Editing a minibinder against a bacterial UPF0033 domain-containing protein

The target is a UPF0033 domain-containing protein from bacteria, with this sequence: MTEEQLDVKGLLCPMPVIRTQNRVKTLAAGQRLRVVGTDPGMLNDIPAWCRINGHRLVVAERNGGEIVVVMEVGLDG

The starting binder has this sequence: SNIFEKFRKKGGKEMLEFMEKQLEKLRKMIENGELTEEKLSKMLREARKEMMKMAKKNNLDDDDFWKLWNFFLEKVEEILEEFEEKNR

Folding the sequences together gives this model.
Amino acid sequence: MTEEQLDVKGLLCPMPVIRTQNRVKTLAAGQRLRVVGTDPGMLNDIPAWCRINGHRLVVAERNGGEIVVVMEVGLDG
Amino acid sequence: SNIFEKFRKKGGKEMLEFMEKQLEKLRKMIENGELTEEKLSKMLREARKEMMKMAKKNNLDDDDFWKLWNFFLEKVEEILEEFEEKNR
Repeated sequence: MTEEQLDVKGLLCPMPVIRTQNRVKTLAAGQRLRVVGTDPGMLNDIPAWCRINGHRLVVAERNGGEIVVVMEVGLDG
Repeated sequence: SNIFEKFRKKGGKEMLEFMEKQLEKLRKMIENGELTEEKLSKMLREARKEMMKMAKKNNLDDDDFWKLWNFFLEKVEEILEEFEEKNR
């Protein structure tokens, strides 16, 4: 199962969530999305978005100057 | 929908009216050629601050707030998609 990547570096909250929302529309249940950005607000916003929309949060971490969130798309987007 | 009915019962009519006004403001910015990524981000951050104030005023819990906020962002995305299609 491949992991899609979405680059949202340089975007401020809430634009990373909007981009994530849009990309997930094209993904199937069980696919993973790796979102890479620079706004620390992603660590709150994207996990909350995943919880509300039934996606599984796999990783949410700061890696140097980047924020990385990985999710697995749920059945009921 | 179920989200609208739940929120209306919790006294959230004020927040739904606010969301509608923000979506109309977005449409006008697009029609006038004024929308930029920076202006959109700023408008949405300010809208979130106001919606959080309304949520506290109306005793909405965090999950209900996040559901309404995510619903609002879905509507924003729909408007942006409409704009891109019309400007092809």

Every structure and binding outcome here comes from computation rather than experiment.

The first trial is L73F. In the binder's fourth helix, L73 rests against target V17 and I18. The binder carrying this edit is predicted to underperform the reference, meaning the best design so far, which for now is the starting one. The variant has no reliable modelled position on the target. Phenylalanine is hydrophobic like leucine, but its broad, rigid ring may not fit the same space.

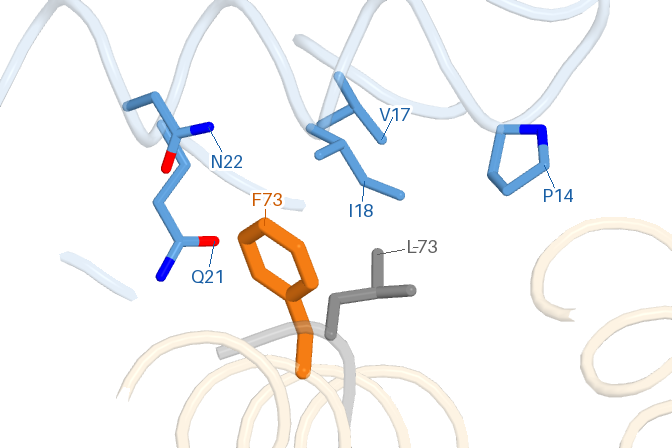
L73F is shown near target V17 and I18, with the old side chain gray, the new one orange and target residues blue. In every panel, a dashed line is a polar contact in that particular model; the discussion ignores those that don't recur across predictions.

S41Y changes a serine in the binder's third helix that hydrogen-bonds to the backbone of C13, in a target loop. The edit is predicted to impair binding. No convincing complex emerges, plausibly because tyrosine is too large for a position so close to the target's main chain.

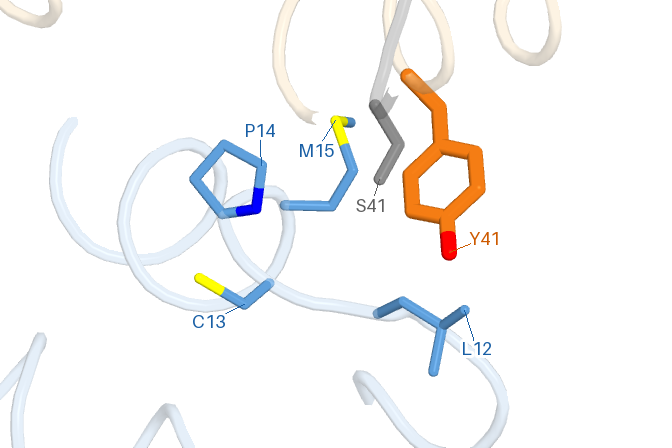
S41Y is shown beside target L12, C13, P14 and M15.

S41L replaces the same serine, and its hydroxyl bond to target C13, with leucine. When this edit goes into the binder, predicted affinity falls. The binder's placement is again uncertain. Since an aromatic and an aliphatic replacement both lose, limited room is a likely common cause.

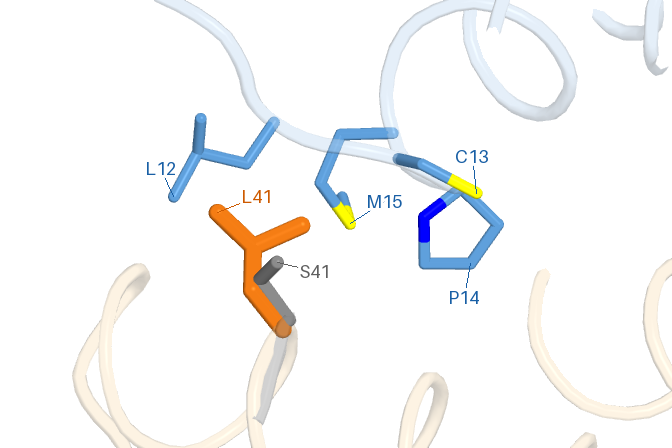
S41L is laid onto the earlier design's pose, beside target L12 through M15.

K67P and L73P come together in the fourth helix, where K67 lies against target I52 and L73 against V17 and I18. If tested, the pair is expected to come out behind the reference. Neither proline has contacts that can be trusted. Proline lacks the backbone hydrogen that a helix needs, so either edit could distort this part of the binding face.

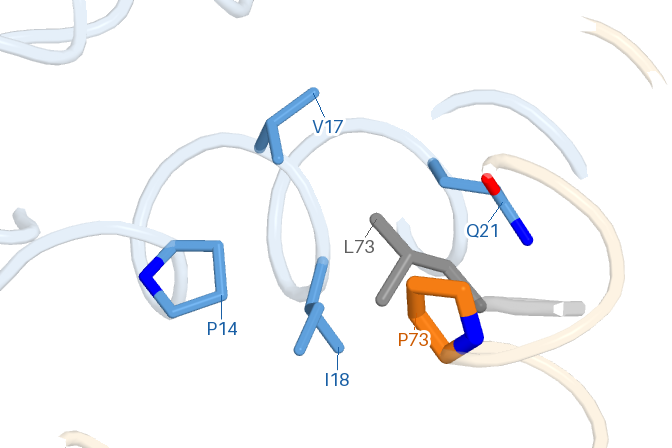
L73P is shown with target P14, V17, I18 and Q21.

R48I edits a third-helix arginine that forms a salt bridge with target D45. Relative to the reference, it makes a poorer binder in the prediction, with no well-defined docking arrangement. Isoleucine has neither the reach nor the positive charge to pair with aspartate, which probably accounts for the loss.

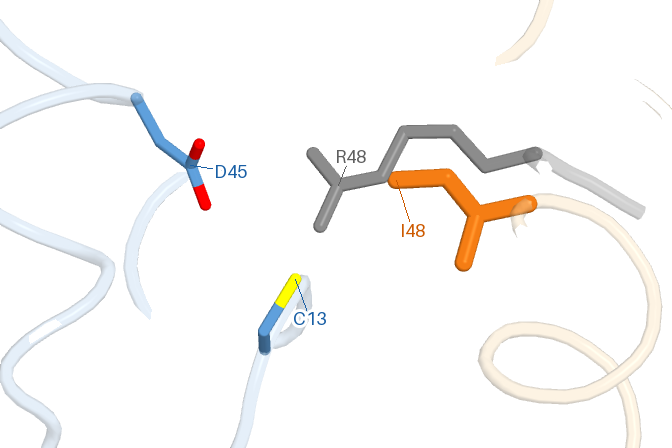
R48I is shown with target C13 and D45.

S41D and R45K alter two binder residues that both hydrogen-bond to the backbone of target C13, with R45 also packing against that cysteine. Predicted engagement of the target wanes, and the geometry of the complex becomes unclear. Aspartate brings a charge close to the loop, while lysine keeps arginine's charge but lacks its flat, hydrogen-bonding head. Either change could be responsible.

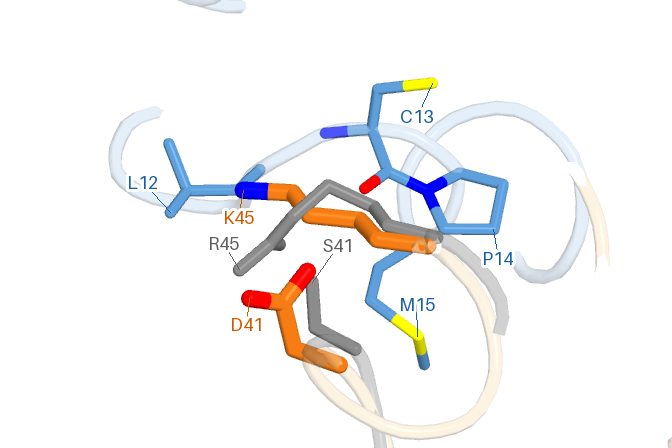
S41D and R45K are laid onto the earlier design's pose, near target C13 and its neighbors.

E81D shortens a glutamate, late in the fourth helix, that makes a salt bridge with target K25. This variant is predicted to roughly match the reference, which stays in place. D81 keeps no lasting contact with the target, so that salt bridge appears to contribute little.

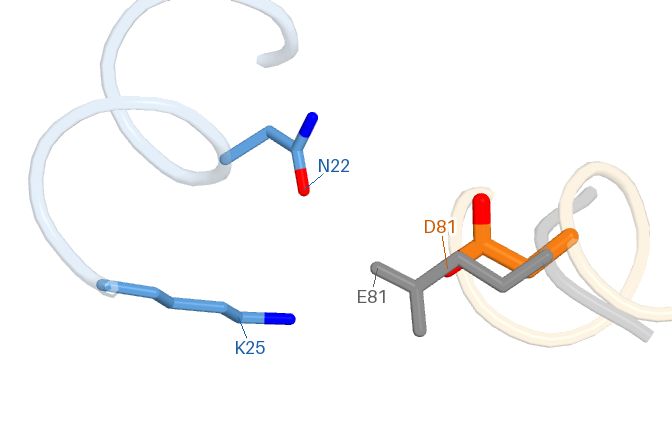
E81D is shown with target N22 and K25.

The next trial combines L73I and E77A. Binder L73 touches target V17 and I18, while E77 hydrogen-bonds to Q21, leans on N22 and pairs with K25. The combination hardly moves predicted binding and is not kept. I73 retains leucine's partners, whereas A77 only grazes I18, Q21 and N22. A similarly sized aliphatic residue seems acceptable at 73, and the polar bonds of E77 look dispensable, although opposing effects could cancel.

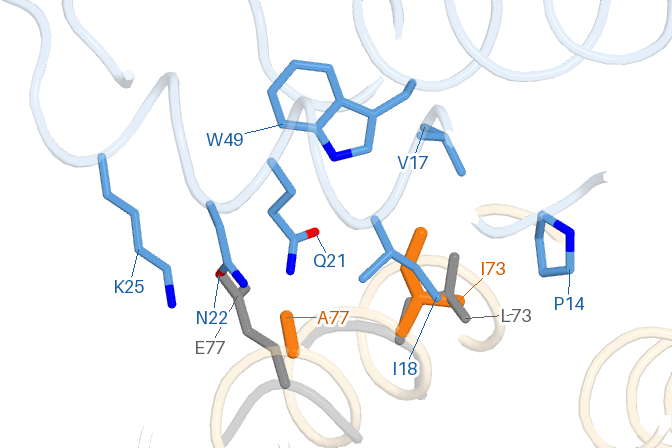
L73I and E77A are shown with target residues including V17, I18, Q21, N22 and K25.

E77M acts alone on the glutamate that reaches target Q21, N22 and K25. With methionine in the binder, computed affinity holds about steady, and the reference is unchanged. M77 lies against target I18, Q21 and N22. The new packing may offset the lost polar bonds, or neither may matter much.

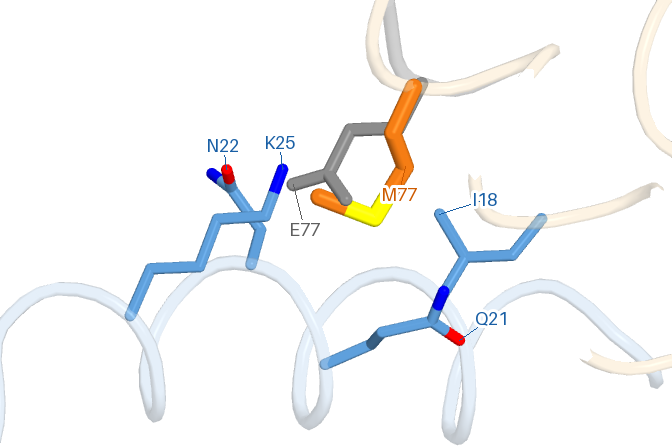
E77M is shown with target I18, Q21, N22 and K25.

E37Y is paired with R48I, both in the third helix. E37 contacts target L11 and forms a salt bridge with R19, and R48 forms one with target D45. The pair is expected to finish behind the reference. It yields no dependable binding position. Since R48I already loses on its own, this trial says little about tyrosine at 37.

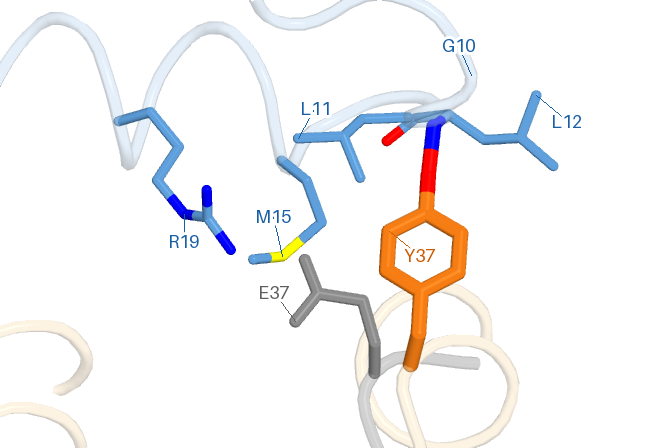
E37Y is shown with target G10, L11, L12, M15 and R19.

E74M replaces a fourth-helix glutamate that only brushes target Q21. The predicted result is a binder about equivalent to the reference, so the edit is set aside. M74 makes the same faint contact, suggesting that it finds no hydrophobic surface to cover.

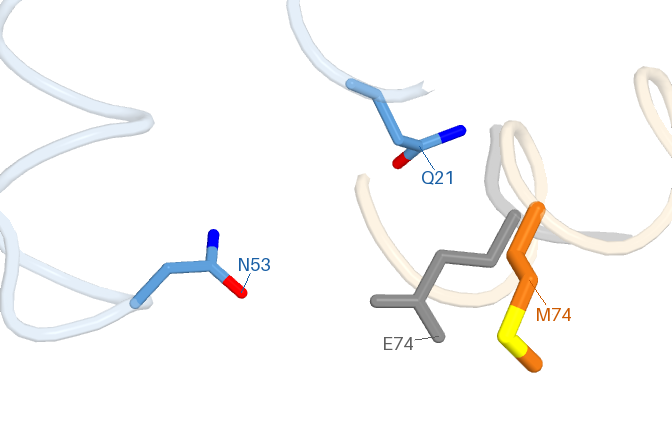
E74M is shown with target Q21 and N53.

E77L returns to the glutamate facing target Q21, N22 and K25. Modelled engagement persists essentially unchanged, and the reference stands. L77 packs against Q21 and N22, so hydrophobic bulk here again brings no net benefit. Elsewhere, binder S41 loses its hydrogen bond to target C13 without an evident penalty, which hints that the serine's small size matters more than that bond.

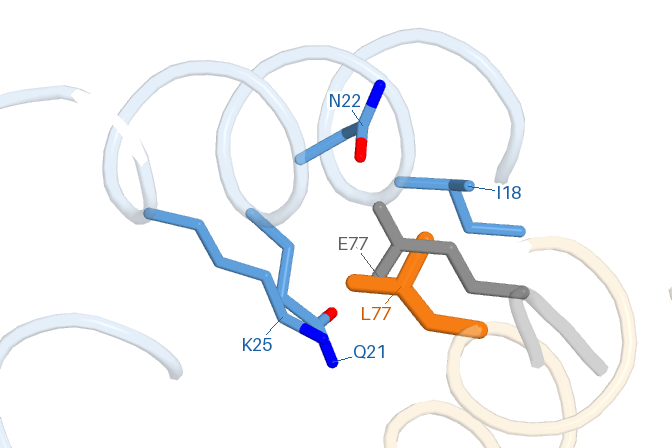
E77L is shown with target I18, Q21, N22 and K25.

R48D reverses the charge of the binder arginine paired with target D45. This variant is predicted to underperform the reference, and it does not settle into a credible complex. An aspartate would probably repel D45. Together with R48I, the result suggests that this position needs a long, positively charged side chain.

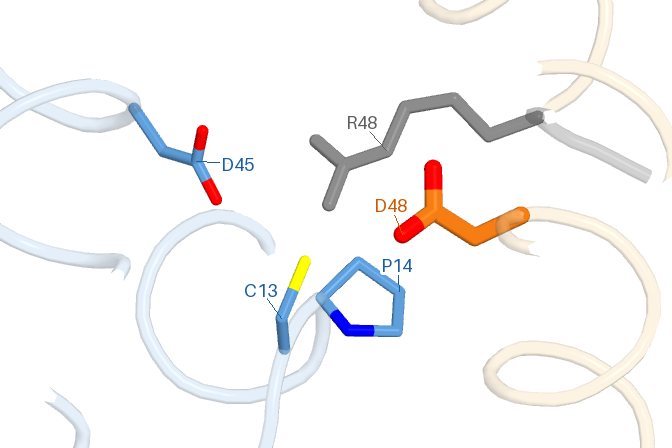
R48D is shown with target C13, P14 and D45.

E77G removes the side chain that bonds to target Q21 and K25 and touches N22. The edit improves predicted binding and becomes the new reference. G77 barely meets I18, Q21 and N22, but binder V76 now packs against target I18 and binder E81 against N22, while the S41 hydrogen bond to C13 disappears. Less bulk may let the helix settle closer. That explanation is tentative, because alanine here gave no gain when paired with L73I.

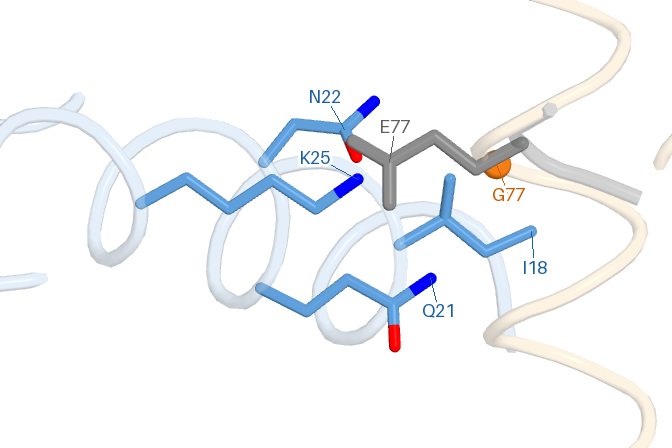
E77G is shown with target I18, Q21, N22 and K25.

L44M and L73F are made together on this new reference. Third-helix L44 rests on target P14, while L73 now touches P14, V17 and I18 and has a backbone hydrogen bond with Q21. With both edits in the binder, predicted affinity falls sharply. The variant cannot be placed on the target with confidence. L73F is unfavorable alone in the starting design, so it is a likely contributor, and the share of L44M is unknown.

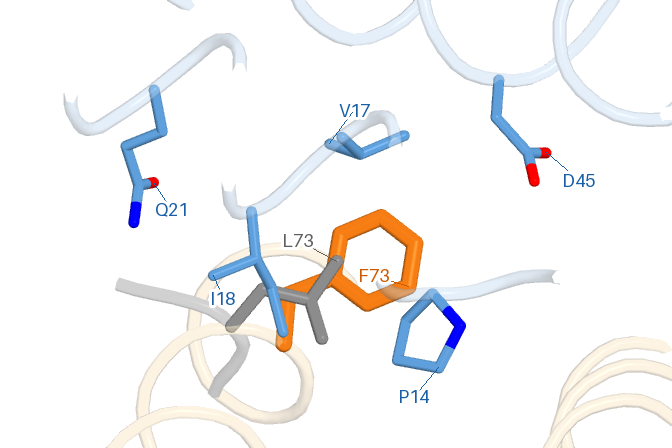
L73F is shown with target P14, V17, I18, Q21 and D45.

G77A and E81N form the next pair. Binder G77 skims target I18, Q21 and N22, and E81 packs on N22 and pairs with K25. The variant is expected to come out ahead, and both edits enter the reference. A77 touches the same residues just as lightly, and N81 only grazes N22. Binder E74 takes over the salt bridge to target K25, while V76 leaves I18. Alanine may steady the helix better than glycine while staying small, and a neutral residue at 81 may free K25 for E74, but the trial cannot separate these effects.

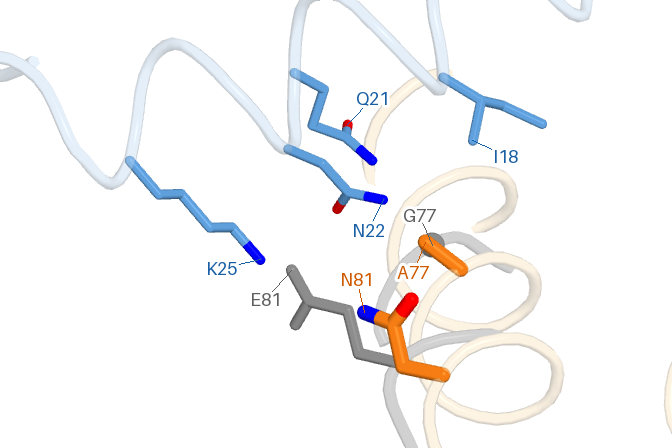
G77A and E81N are shown with target I18, Q21, N22 and K25.

N70F changes a fourth-helix asparagine that has only glancing contact with target Q21, W49, I52 and N53. Relative to the reference, it makes a far better predicted binder, and it is carried forward. F70 packs against target V17, A48, W49 and I52. These form a hydrophobic patch that a small polar amide probably covers poorly and an aromatic ring can fill. Because the edit is made alone, the gain can be assigned to it.

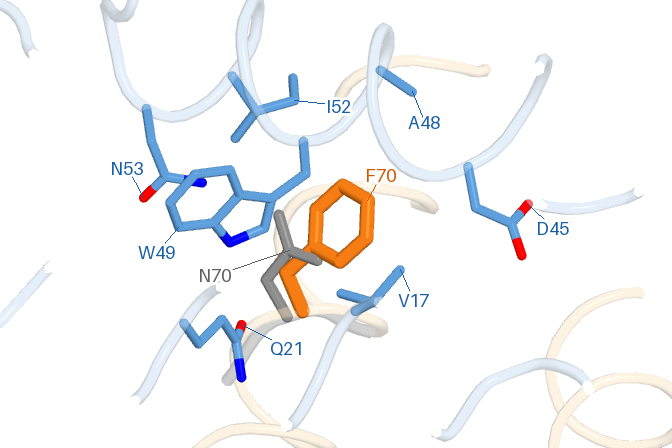
N70F is shown with target residues including V17, A48, W49 and I52.

L44N and L73N replace two binder leucines, with L44 lying on target P14 and L73 on P14, V17 and I18. Predicted engagement drops steeply. N44 still meets P14, but N73 scarcely reaches P14, I18 and Q21. Binder E37 and L40 lose target M15, and R45 loses its hydrogen bond to C13. New contacts from binder L40 to P14, S41 to L12 and A77 to I18 do not compensate. Putting polar amides against a hydrophobic surface is the likely cost, though how it divides between the edits is unknown.

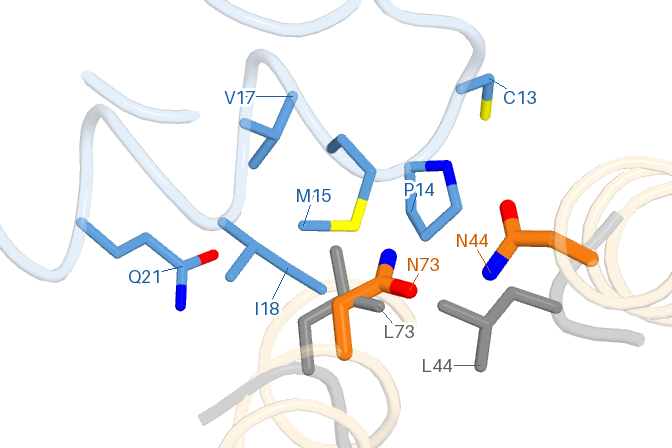
L73N and L44N are shown with target residues including P14, V17 and I18.

F70W enlarges the binder ring that sits against target V17, A48, W49 and I52. This variant is predicted to underperform the reference by a wide margin. W70 keeps those partners and adds D45, but binder W66 loses target A48, K67 loses I52 and E37 loses M15. The larger ring seems to disturb the surrounding fit, so a residue can gain contacts while the interface as a whole suffers.

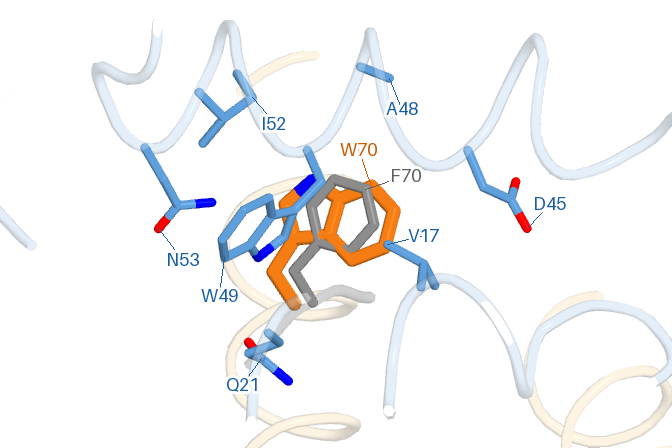
F70W is shown with target residues including V17, D45, A48, W49 and I52.

The best design overall carries N70F, E77A and E81N. It has a confidently modelled interface and is predicted to bind far better than the start. Its sequence is: SNIFEKFRKKGGKEMLEFMEKQLEKLRKMIENGELTEEKLSKMLREARKEMMKMAKKNNLDDDDFWKLWFFFLEKVAEILNEFEEKNR

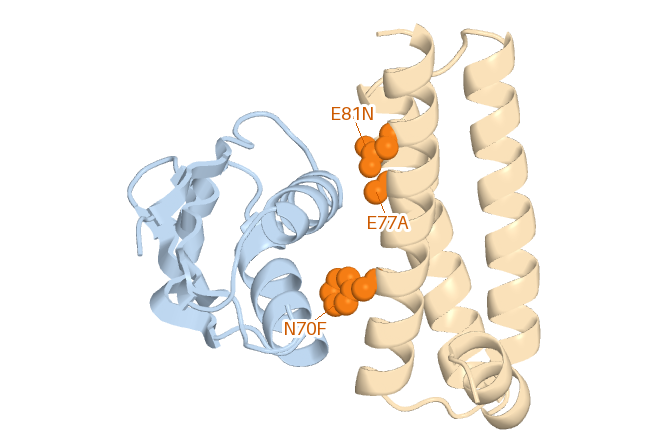
The final complex is shown with the target pale blue, the binder pale orange and the side chains that differ from the start as orange spheres.

The predictions favor a binder with a closely fitted hydrophobic center. Phenylalanine at binder position 70 suits the patch of target V17, A48, W49 and I52, where asparagine seems to offer too little and tryptophan too much. Position 73 favors a medium aliphatic residue against target P14, V17 and I18, with leucine retained and isoleucine apparently tolerated. Binder L44 and W69 also cover target P14, L40 covers M15, and W66 and K67 lie against I52. These belong to the modelled interface, but none is tested by a single edit.

Around that center, the predictions favor arginine at binder 48 opposite target D45, and a small serine at 41 beside the C13 loop. The final design also keeps binder R45 bonded to the C13 backbone, E37 against target L11 and M15, and D63 paired with target R51, though their separate contributions are unresolved. Near target Q21, N22 and K25, the favored combination is a small residue at 77 and asparagine at 81, with binder E74 supplying the salt bridge.

The changes to avoid, by these predictions, are bulk at 41, loss of the positive charge at 48, and oversized rings at 70 or 73. Prolines in the fourth helix and polar replacements for the central leucines are also disfavored, on the evidence of paired edits.